# Shaping a nanobody against a nucleotidyltransferase domain-containing protein

The target is a nucleotidyltransferase domain-containing protein from Burkholderiaceae.

Target sequence: MLKTFGFSEILHDALTPLASEIRLAFVYGSVAQNRDHAGSDVDLMIISDTLTYGQIMAALQPAEQALARPIQVTHYTIKEFLERKQQKHHFIAEVLHHPKLMIIGTEDDIDHTR

Starting nanobody, numbered sequentially rather than by an antibody scheme: QVQLAETGGGLVQPGGARTLSCAASESVSSFYAMGWYRQAPGKPRELVAEIRRSGKITYGDSLKGRFTISRDNAANTVNLQMNNLAPEDTALYYCNAQERRGDIQKGYWGQGTQVTVSS

A model of the two together, with the target as the first chain:
């Protein structure tokens, strides 16, 4: 709980300048499952039609410094995300099957993204 | 291992022009995207320009029209032509490259080249 509060706030603060352009942002993988160790990357998914991968990387630099961990970003457009979800691509199916820490948006938004 | 090397920085008078060049250890046409970012002290790193493998170009807000990005496959570089430079353009300019393989996405940064605009 305390670790997830710290991660959520740091990531949310870093993404705040871009928040109006982000449909969904959530942590997945070992950090979200509370199975990480000090060297674990923070796996972050960002759904946006307007932001580039590079803009997201640049915005997350302060969060990487504060967390002292690399942030591994996966970016999809809404269309790319929906196609992978509908087709049950292995990676997306695994991400969605396990716990997530929502940063922008809610779990209901994942289920109802159009 | 991807390596990016920026050149072309230096001191420029206001109103001047400068071209930055980014050489890559891989073919510049093989990346999903390459681009230029800048960071002034105490400020966030911001997009200047990005060119995708498809040729689609995105410019940072308020920079369109003064800056032009291009890809030179023969020289294996991505270049940023900067015109009508002002003191607010003073920053460390970074080359960025992005790979996308299936669901795996990676980004790379150069070490940066300083552009200083002073009277």
């Amino acid at each position: 709980m305390l670790k997830t509060f710290g991660f959520s706030e740091i990531l949310h603060d870093a993404l705040t300048p871009l928040a109006s352009e982000i449909r969904l942002a959530f942590v997945y993988g070992s950090v979200a499952q509370n199975r990480d160790h000090a060297g674990s990357d923070v796996d972050l998914m960002i759904i946006s039609d307007t932001l580039t991968y590079g803009q997201i990387m640049a915005a997350l630099q302060p969060a990487e410094q504060a967390l002292a961990r690399p942030i591994q970003v996966t970016h999809y457009t809404i269309k790319e995300f929906l196609e992978r979800k509908q087709q049950k691509h292995h990676f997306i199916a695994e991400v969605l099957h396990h716990p997530k820490l929502m940063i922008i948006g809610t779990e209901d938004d994942i289920d109802h993204t159009r | 291992q991807v390596q990016l090397a920026e050149t072309g920085g230096g001191l420029v008078q206001p109103g001047g022009a400068r071209t930055l060049s980014c050489a890559a250890s891989e073919s510049v046409s093989s990346f999903y995207a390459m681009g230029w970012y800048r960071q002034a002290p105490g400020k966030p790193r911001e997009l200047v320009a990005e060119i995708r493998r498809s040729g689609k170009i995105t410019y940072g807000d308020s920079l369109k029209g003064r800056f032009t990005i291009s890809r030179d496959n023969a020289a294996n570089t991505v270049n940023l032509q900067m015109n009508n430079l002002a003191p607010e353009d003073t920053a460390l300019y970074y080359c960025n490259a992005q790979e996308r393989r299936g669901d795996i996405q990676k980004g790379y940064w150069g070490q940066g080249t300083q552009v200083t605009v002073s009277s």

Every structure and every effect on binding described here comes from computation, not from an experiment.

## CDR3 and its base

The first design makes the swap I104->K in the nanobody's CDR3, and its interaction with the target is predicted to benefit. Neither isoleucine nor lysine keeps a steady contact with the target. Elsewhere, binder Y37 gains a hydrogen bond to the backbone of target G54, while binder E50 eases away from target T52. Lysine may suit a position outside the interface better than a hydrophobic residue does, but no direct contact explains the gain. This variant becomes the working design.

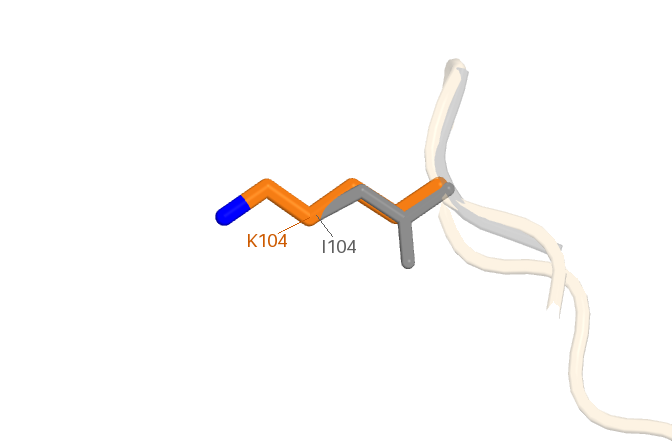
I104->K, with the old side chain gray and the new one orange; target residues are blue in close-ups, but none is near enough to appear here. Only one of the repeated predictions is pictured each time, with dashes for its possible hydrogen bonds; a bond that most other predictions lack is treated as absent in the text.

With N96->I/G107->Y installed, the nanobody is expected to be a far inferior binder. In the working design, N96 grazes target G54 and M57, and binder G107 grazes target Y53 and M57. The variant cannot be placed reliably on the target. Larger side chains may crowd the base of the loop, though either swap could be responsible. Neither is kept.

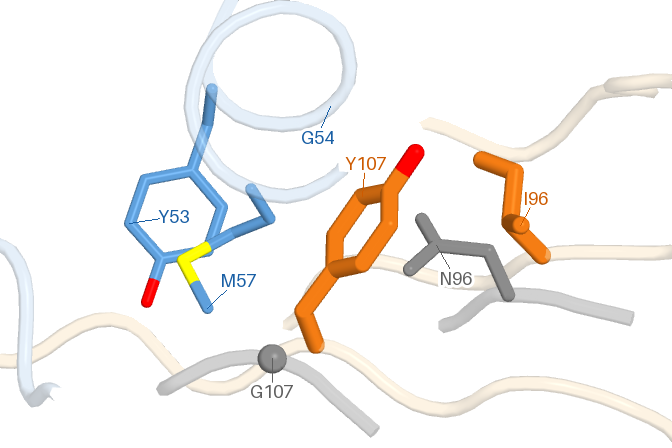
N96->I/G107->Y beside target Y53, G54 and M57.

## CDR2 and the CDR3 flank near target T52 and Y53

With E50->G in place, predicted binding is much weaker than for the working design. The CDR2 glutamate makes only glancing contact with target T52 and G54, yet without it no convincing bound arrangement emerges. Such light contacts hardly explain the loss. Glycine may loosen the local backbone or remove support for neighboring binder side chains. E50 stays.

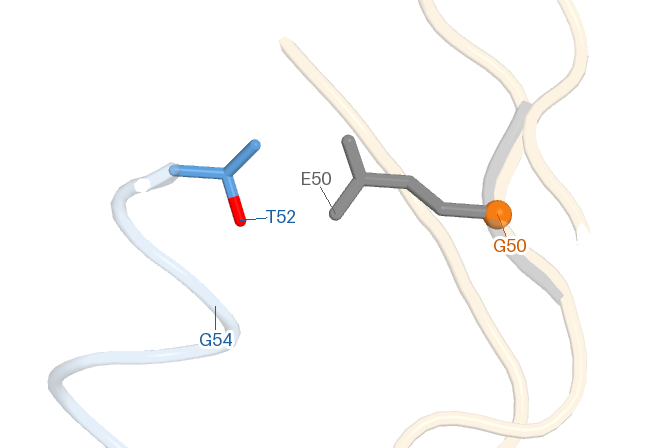
E50->G, laid onto the earlier design's pose, with target T52 and G54.

The next design carries K106->S, and the modelled interaction benefits. The lysine donates a hydrogen bond to target Q72, whereas the serine merely brushes target Y53. Binder D103 also loses its hydrogen bond to target Y76 and its salt bridge to target R84. In the framework, however, Y37 trades its bond to the backbone of target G54 for one to target T52, and settles against target Q55. A better seat for the framework may outweigh the lost polar contacts. S106 joins K104 in the working design.

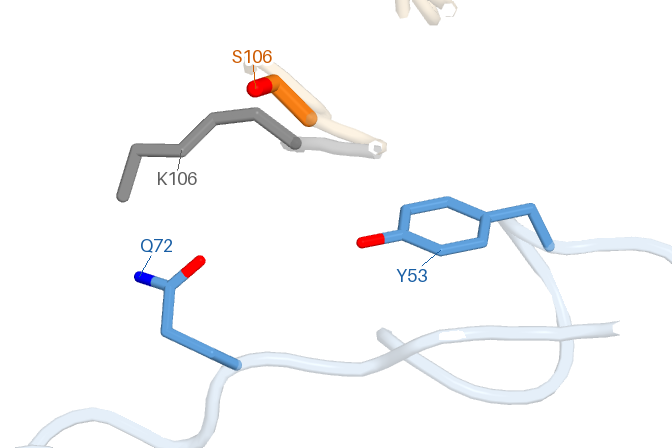
K106->S with target Y53 and Q72.

Installing S106->I is predicted to give a far inferior binder. Isoleucine, like serine, only skims target Y53, so its extra hydrocarbon buys no real packing. Binder G107 gains a backbone hydrogen bond to target Y53, but binder Y37 loses its hold on target T52 and Q55, and binder R100 loses its salt bridge to target E80. The branched side chain may shift how the loop sits in this background. Serine is retained.

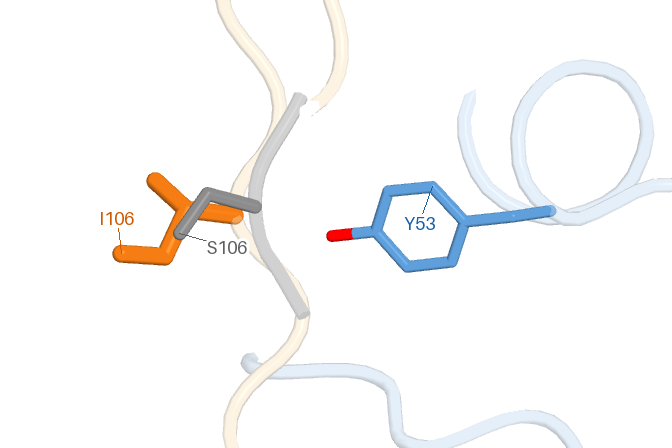
S106->I next to target Y53.

## The CDR3 loop along target Y53 and H75

With E50->H/Q105->F in place, computed binding is much weaker than for the working design. Before the swaps, binder E50 rests on target T52. Binder Q105 lies against target Y53, T74 and H75, hydrogen bonding through its backbone to target Y53 and also to the backbone of target H75. The variant has no dependable placement. Phenylalanine lacks glutamine's polar amide, a plausible cost, but the histidine may contribute too. Both are dropped.

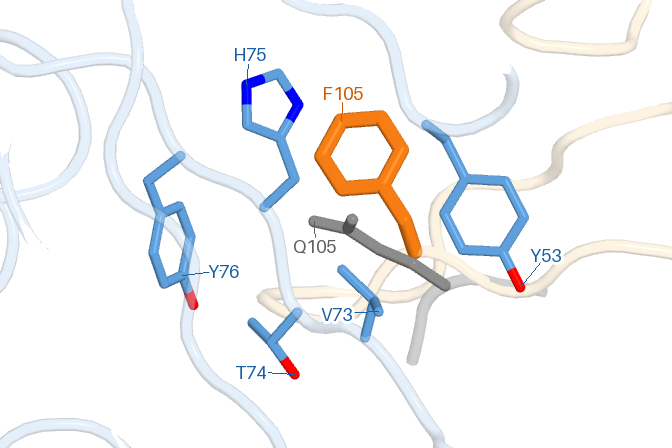
Q105->F among target Y53, V73, T74, H75 and Y76.

The interaction between the target and the Q105->L/Y108->F variant is predicted to suffer badly. Leucine preserves the packing and backbone hydrogen bond with target Y53, but gives up glutamine's contacts with target T74 and H75. Binder position 108 loses its faint touch on target M57. Although binder D103 reconnects with target Y76 and R84, binder Y37 lets go of target T52 and Q55, and the bridge from binder R100 to target E80 breaks. The target strand seems to favor a polar partner at binder position 105, though the paired swap leaves this uncertain. The working design stands.

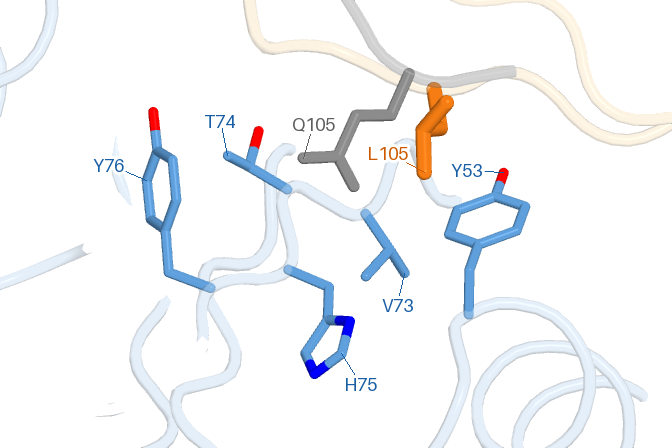
Q105->L among target Y53, V73, T74, H75 and Y76.

With R101->Y installed, the nanobody is expected to prove a much poorer binder. The arginine has no lasting contact with the target, yet the tyrosine variant finds no well-defined way to bind. The contacts do not explain this; a change in the loop's shape or charge is possible. The swap is set aside.

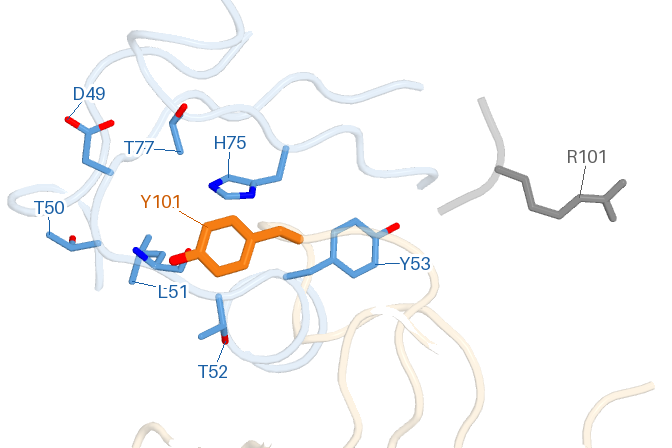
R101->Y, laid onto the earlier design's pose, with target residues including T52, Y53, H75 and T77.

With Q105->H/G107->R in place, modelled binding is far weaker than for the working design. The variant's position on the target is too uncertain to read contacts from. Histidine can form hydrogen bonds, but its ring may not reach the backbone of target H75 as glutamine does. Arginine adds length and charge where glycine sits close to target Y53 and M57. The effects cannot be separated, and neither swap goes forward.

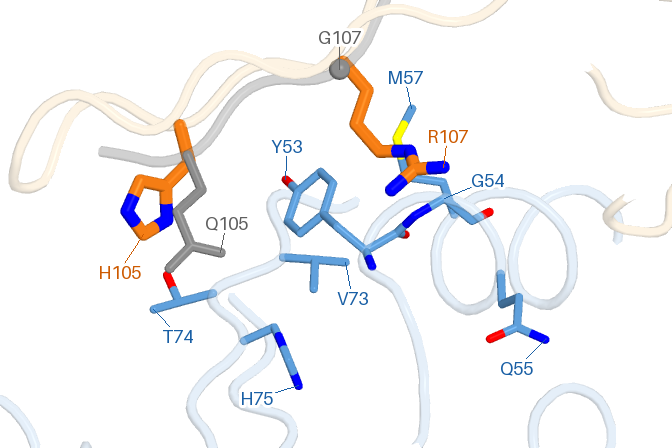
Q105->H/G107->R, laid onto the earlier design's pose, with target residues including Y53, M57, T74 and H75.

## The surface from target T52 to M57

For G107->Q alone, the predicted interaction suffers severely. Glutamine actually presses against target Y53 and M57, which glycine only grazes, so more contact need not mean a better interface. A likely reading is that the loop needs glycine's small size or backbone freedom to lie properly along the target helix. The working design keeps G107.

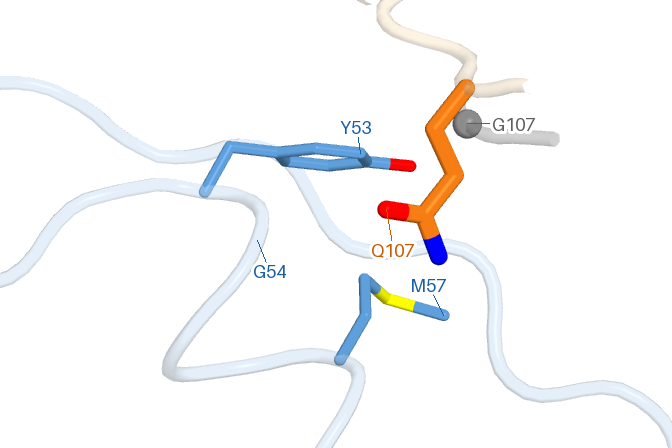
G107->Q beside target Y53, G54 and M57.

The Q105->E/G107->P design is expected to be a far inferior binder. No trustworthy complex emerges. Glutamate has glutamine's shape but lacks the amide hydrogens that could bond to the backbone of target H75. Proline, opposite target Y53 and M57, replaces the most flexible residue with the most constrained. Either change could be damaging, and both are discarded.

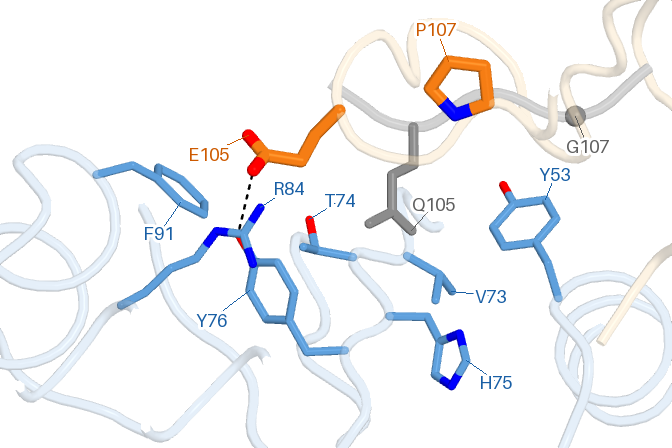
Q105->E/G107->P with target residues including Y53, T74, H75, R84 and F91.

With E50->D in place, predicted binding is much weaker than for the working design. Here the glutamate leans on target T52, while aspartate, one methylene shorter, scarcely reaches it. The charge is unchanged, so this result and the glycine variant together suggest that side-chain length matters at this CDR2 position. E50 remains.

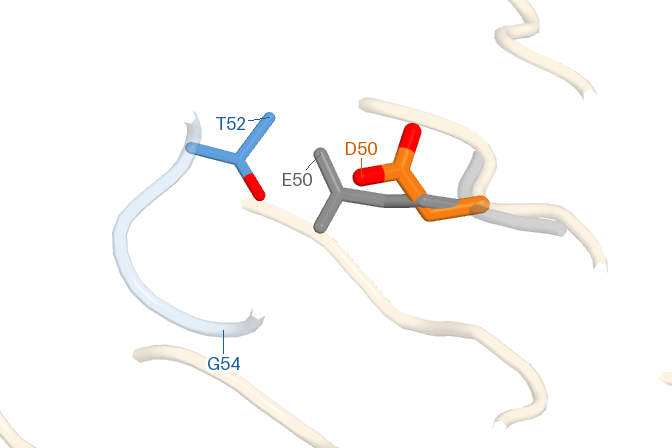
E50->D with target T52 and G54.

The interaction between the target and the Q98->E/R101->Y variant is predicted to benefit. Glutamate rests against target Y53 just as glutamine does, and binder position 101 still has no steady partner. Binder Y37 regains its hydrogen bond to the backbone of target G54. Since R101->Y alone fares very poorly on the same working design, Q98->E makes the difference when the tyrosine is present. Whether it would help alone is untested, and the contacts say little about why the pair works. Both swaps enter the working design.

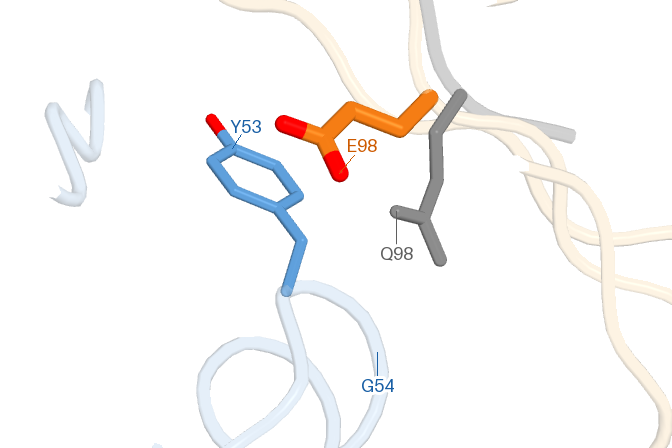
Q98->E beside target Y53 and G54.

## The tip and stem of CDR3

With N96->D/D103->M installed, the nanobody is predicted to be an inferior binder. At the loop tip, methionine keeps aspartate's contact with target F91 and adds target H89. At the base, binder D96 grazes target G54 and M57 as asparagine does. Binder Y37 gains a hydrogen bond to the backbone of target Q55, but framework W109 lifts off target A58. That loss, or a new charge beside an uncharged patch, may outweigh the added packing. Neither swap is adopted.

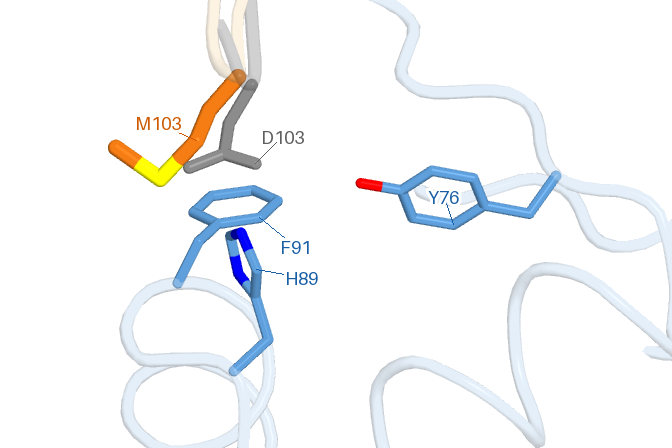
D103->M with target Y76, H89 and F91.

With E99->H/S106->I in place, computed binding is about the same as for the working design. Neither residue at binder position 99 engages the target steadily, and isoleucine again only brushes target Y53. This time, no contacts are lost elsewhere. The earlier cost of S106->I therefore seems to depend on context, with H99, E98 or Y101 in the binder possibly offsetting it. The working design is unchanged.

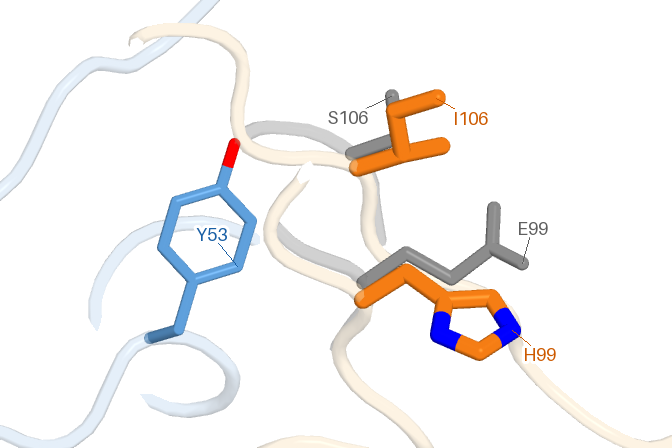
E99->H/S106->I with target Y53.

For the K104->V/G107->F variant, the modelled interaction suffers heavily. Beforehand, binder K104 lightly touches target Q72, and binder G107 lies near target Y53 and M57; afterward, no reliable binding geometry is found. Crowding by phenylalanine would fit the G107->Q result, although valine's share is unknown. Both swaps are left behind.

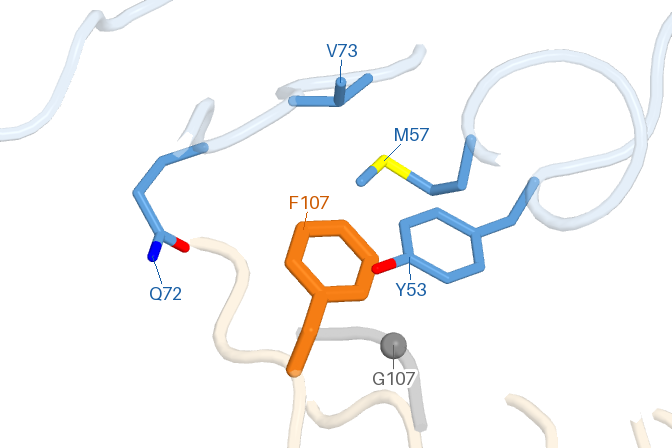
G107->F among target Y53, M57, Q72 and V73.

With G107->E installed, the nanobody is expected to prove a far poorer binder. It has no settled position on the target. Glutamate would bring both bulk and charge up to the largely nonpolar side chains of target Y53 and M57. Because neutral glutamine also does badly here, losing glycine probably matters beyond any effect of charge. G107 is kept.

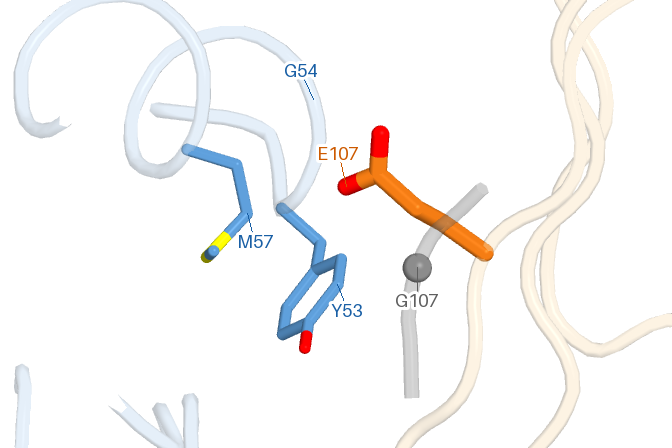
G107->E beside target Y53, G54 and M57.

With E98->K in place, predicted binding is much weaker than for the working design. Glutamate lies against target Y53, while the lysine variant cannot be positioned with confidence. Alongside binder Y101, both glutamine and lysine do much worse than glutamate, which suggests a preference for negative charge. Binder E98 forms no salt bridge with the target, so the effect may act within the loop. Glutamate stays.

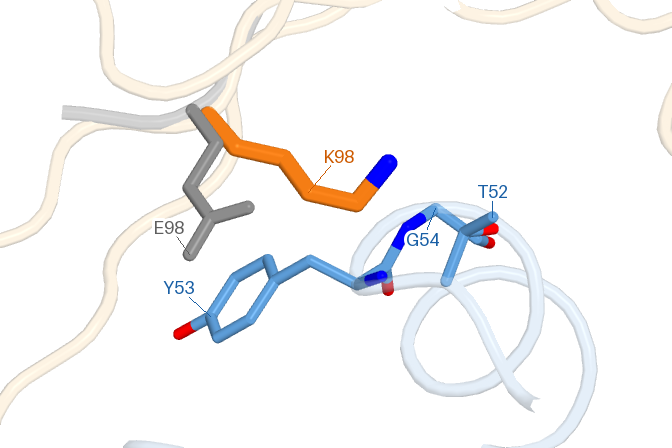
E98->K, laid onto the earlier design's pose, with target T52, Y53 and G54.

## The whole interface

The best design overall carries Q98->E/R101->Y/I104->K/K106->S. It is predicted to bind far better than the starting nanobody, and its interface is modelled with confidence.

Final sequence: QVQLAETGGGLVQPGGARTLSCAASESVSSFYAMGWYRQAPGKPRELVAEIRRSGKITYGDSLKGRFTISRDNAANTVNLQMNNLAPEDTALYYCNAEERYGDKQSGYWGQGTQVTVSS

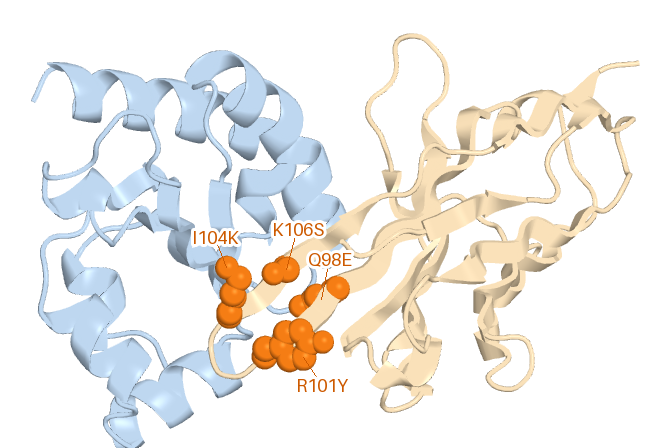
The final complex, with the target pale blue, the binder pale orange and the side chains that differ from the start as orange spheres.

The predictions favor a binder that covers target T52 and the helix following it with large side chains. Framework Y37 offers a ring to target G54 and Q55, along with hydrogen bonds to target T52 and the G54 backbone. Binder L47 meets target T52 and Q55, binder R45 meets target A58, and binder W109 covers target G54, M57 and A58. These framework positions are never swapped, so their roles rest on modelled contacts alone. In CDR2, a full-length glutamate at position 50 is preferred over aspartate or glycine.

In CDR3, the predictions favor polar side chains that can bond to the target's strand. Binder Q105 and R100 both reach the backbone of target H75, and the arginine also pairs with target E80. Binder E98 and Q105 lie against target Y53, and binder D103 against target F91. Lysine at binder position 104 and a small serine at 106 help despite little direct contact.

The changes to avoid, by these predictions, are replacing the binder's G107, shortening E50, putting lysine at 98 and using Y101 without E98. Replacing binder Q105 also looks costly, though it is only ever tested alongside another swap. Extra packing at one position appears to matter less to this target than keeping the framework and the loop seated together.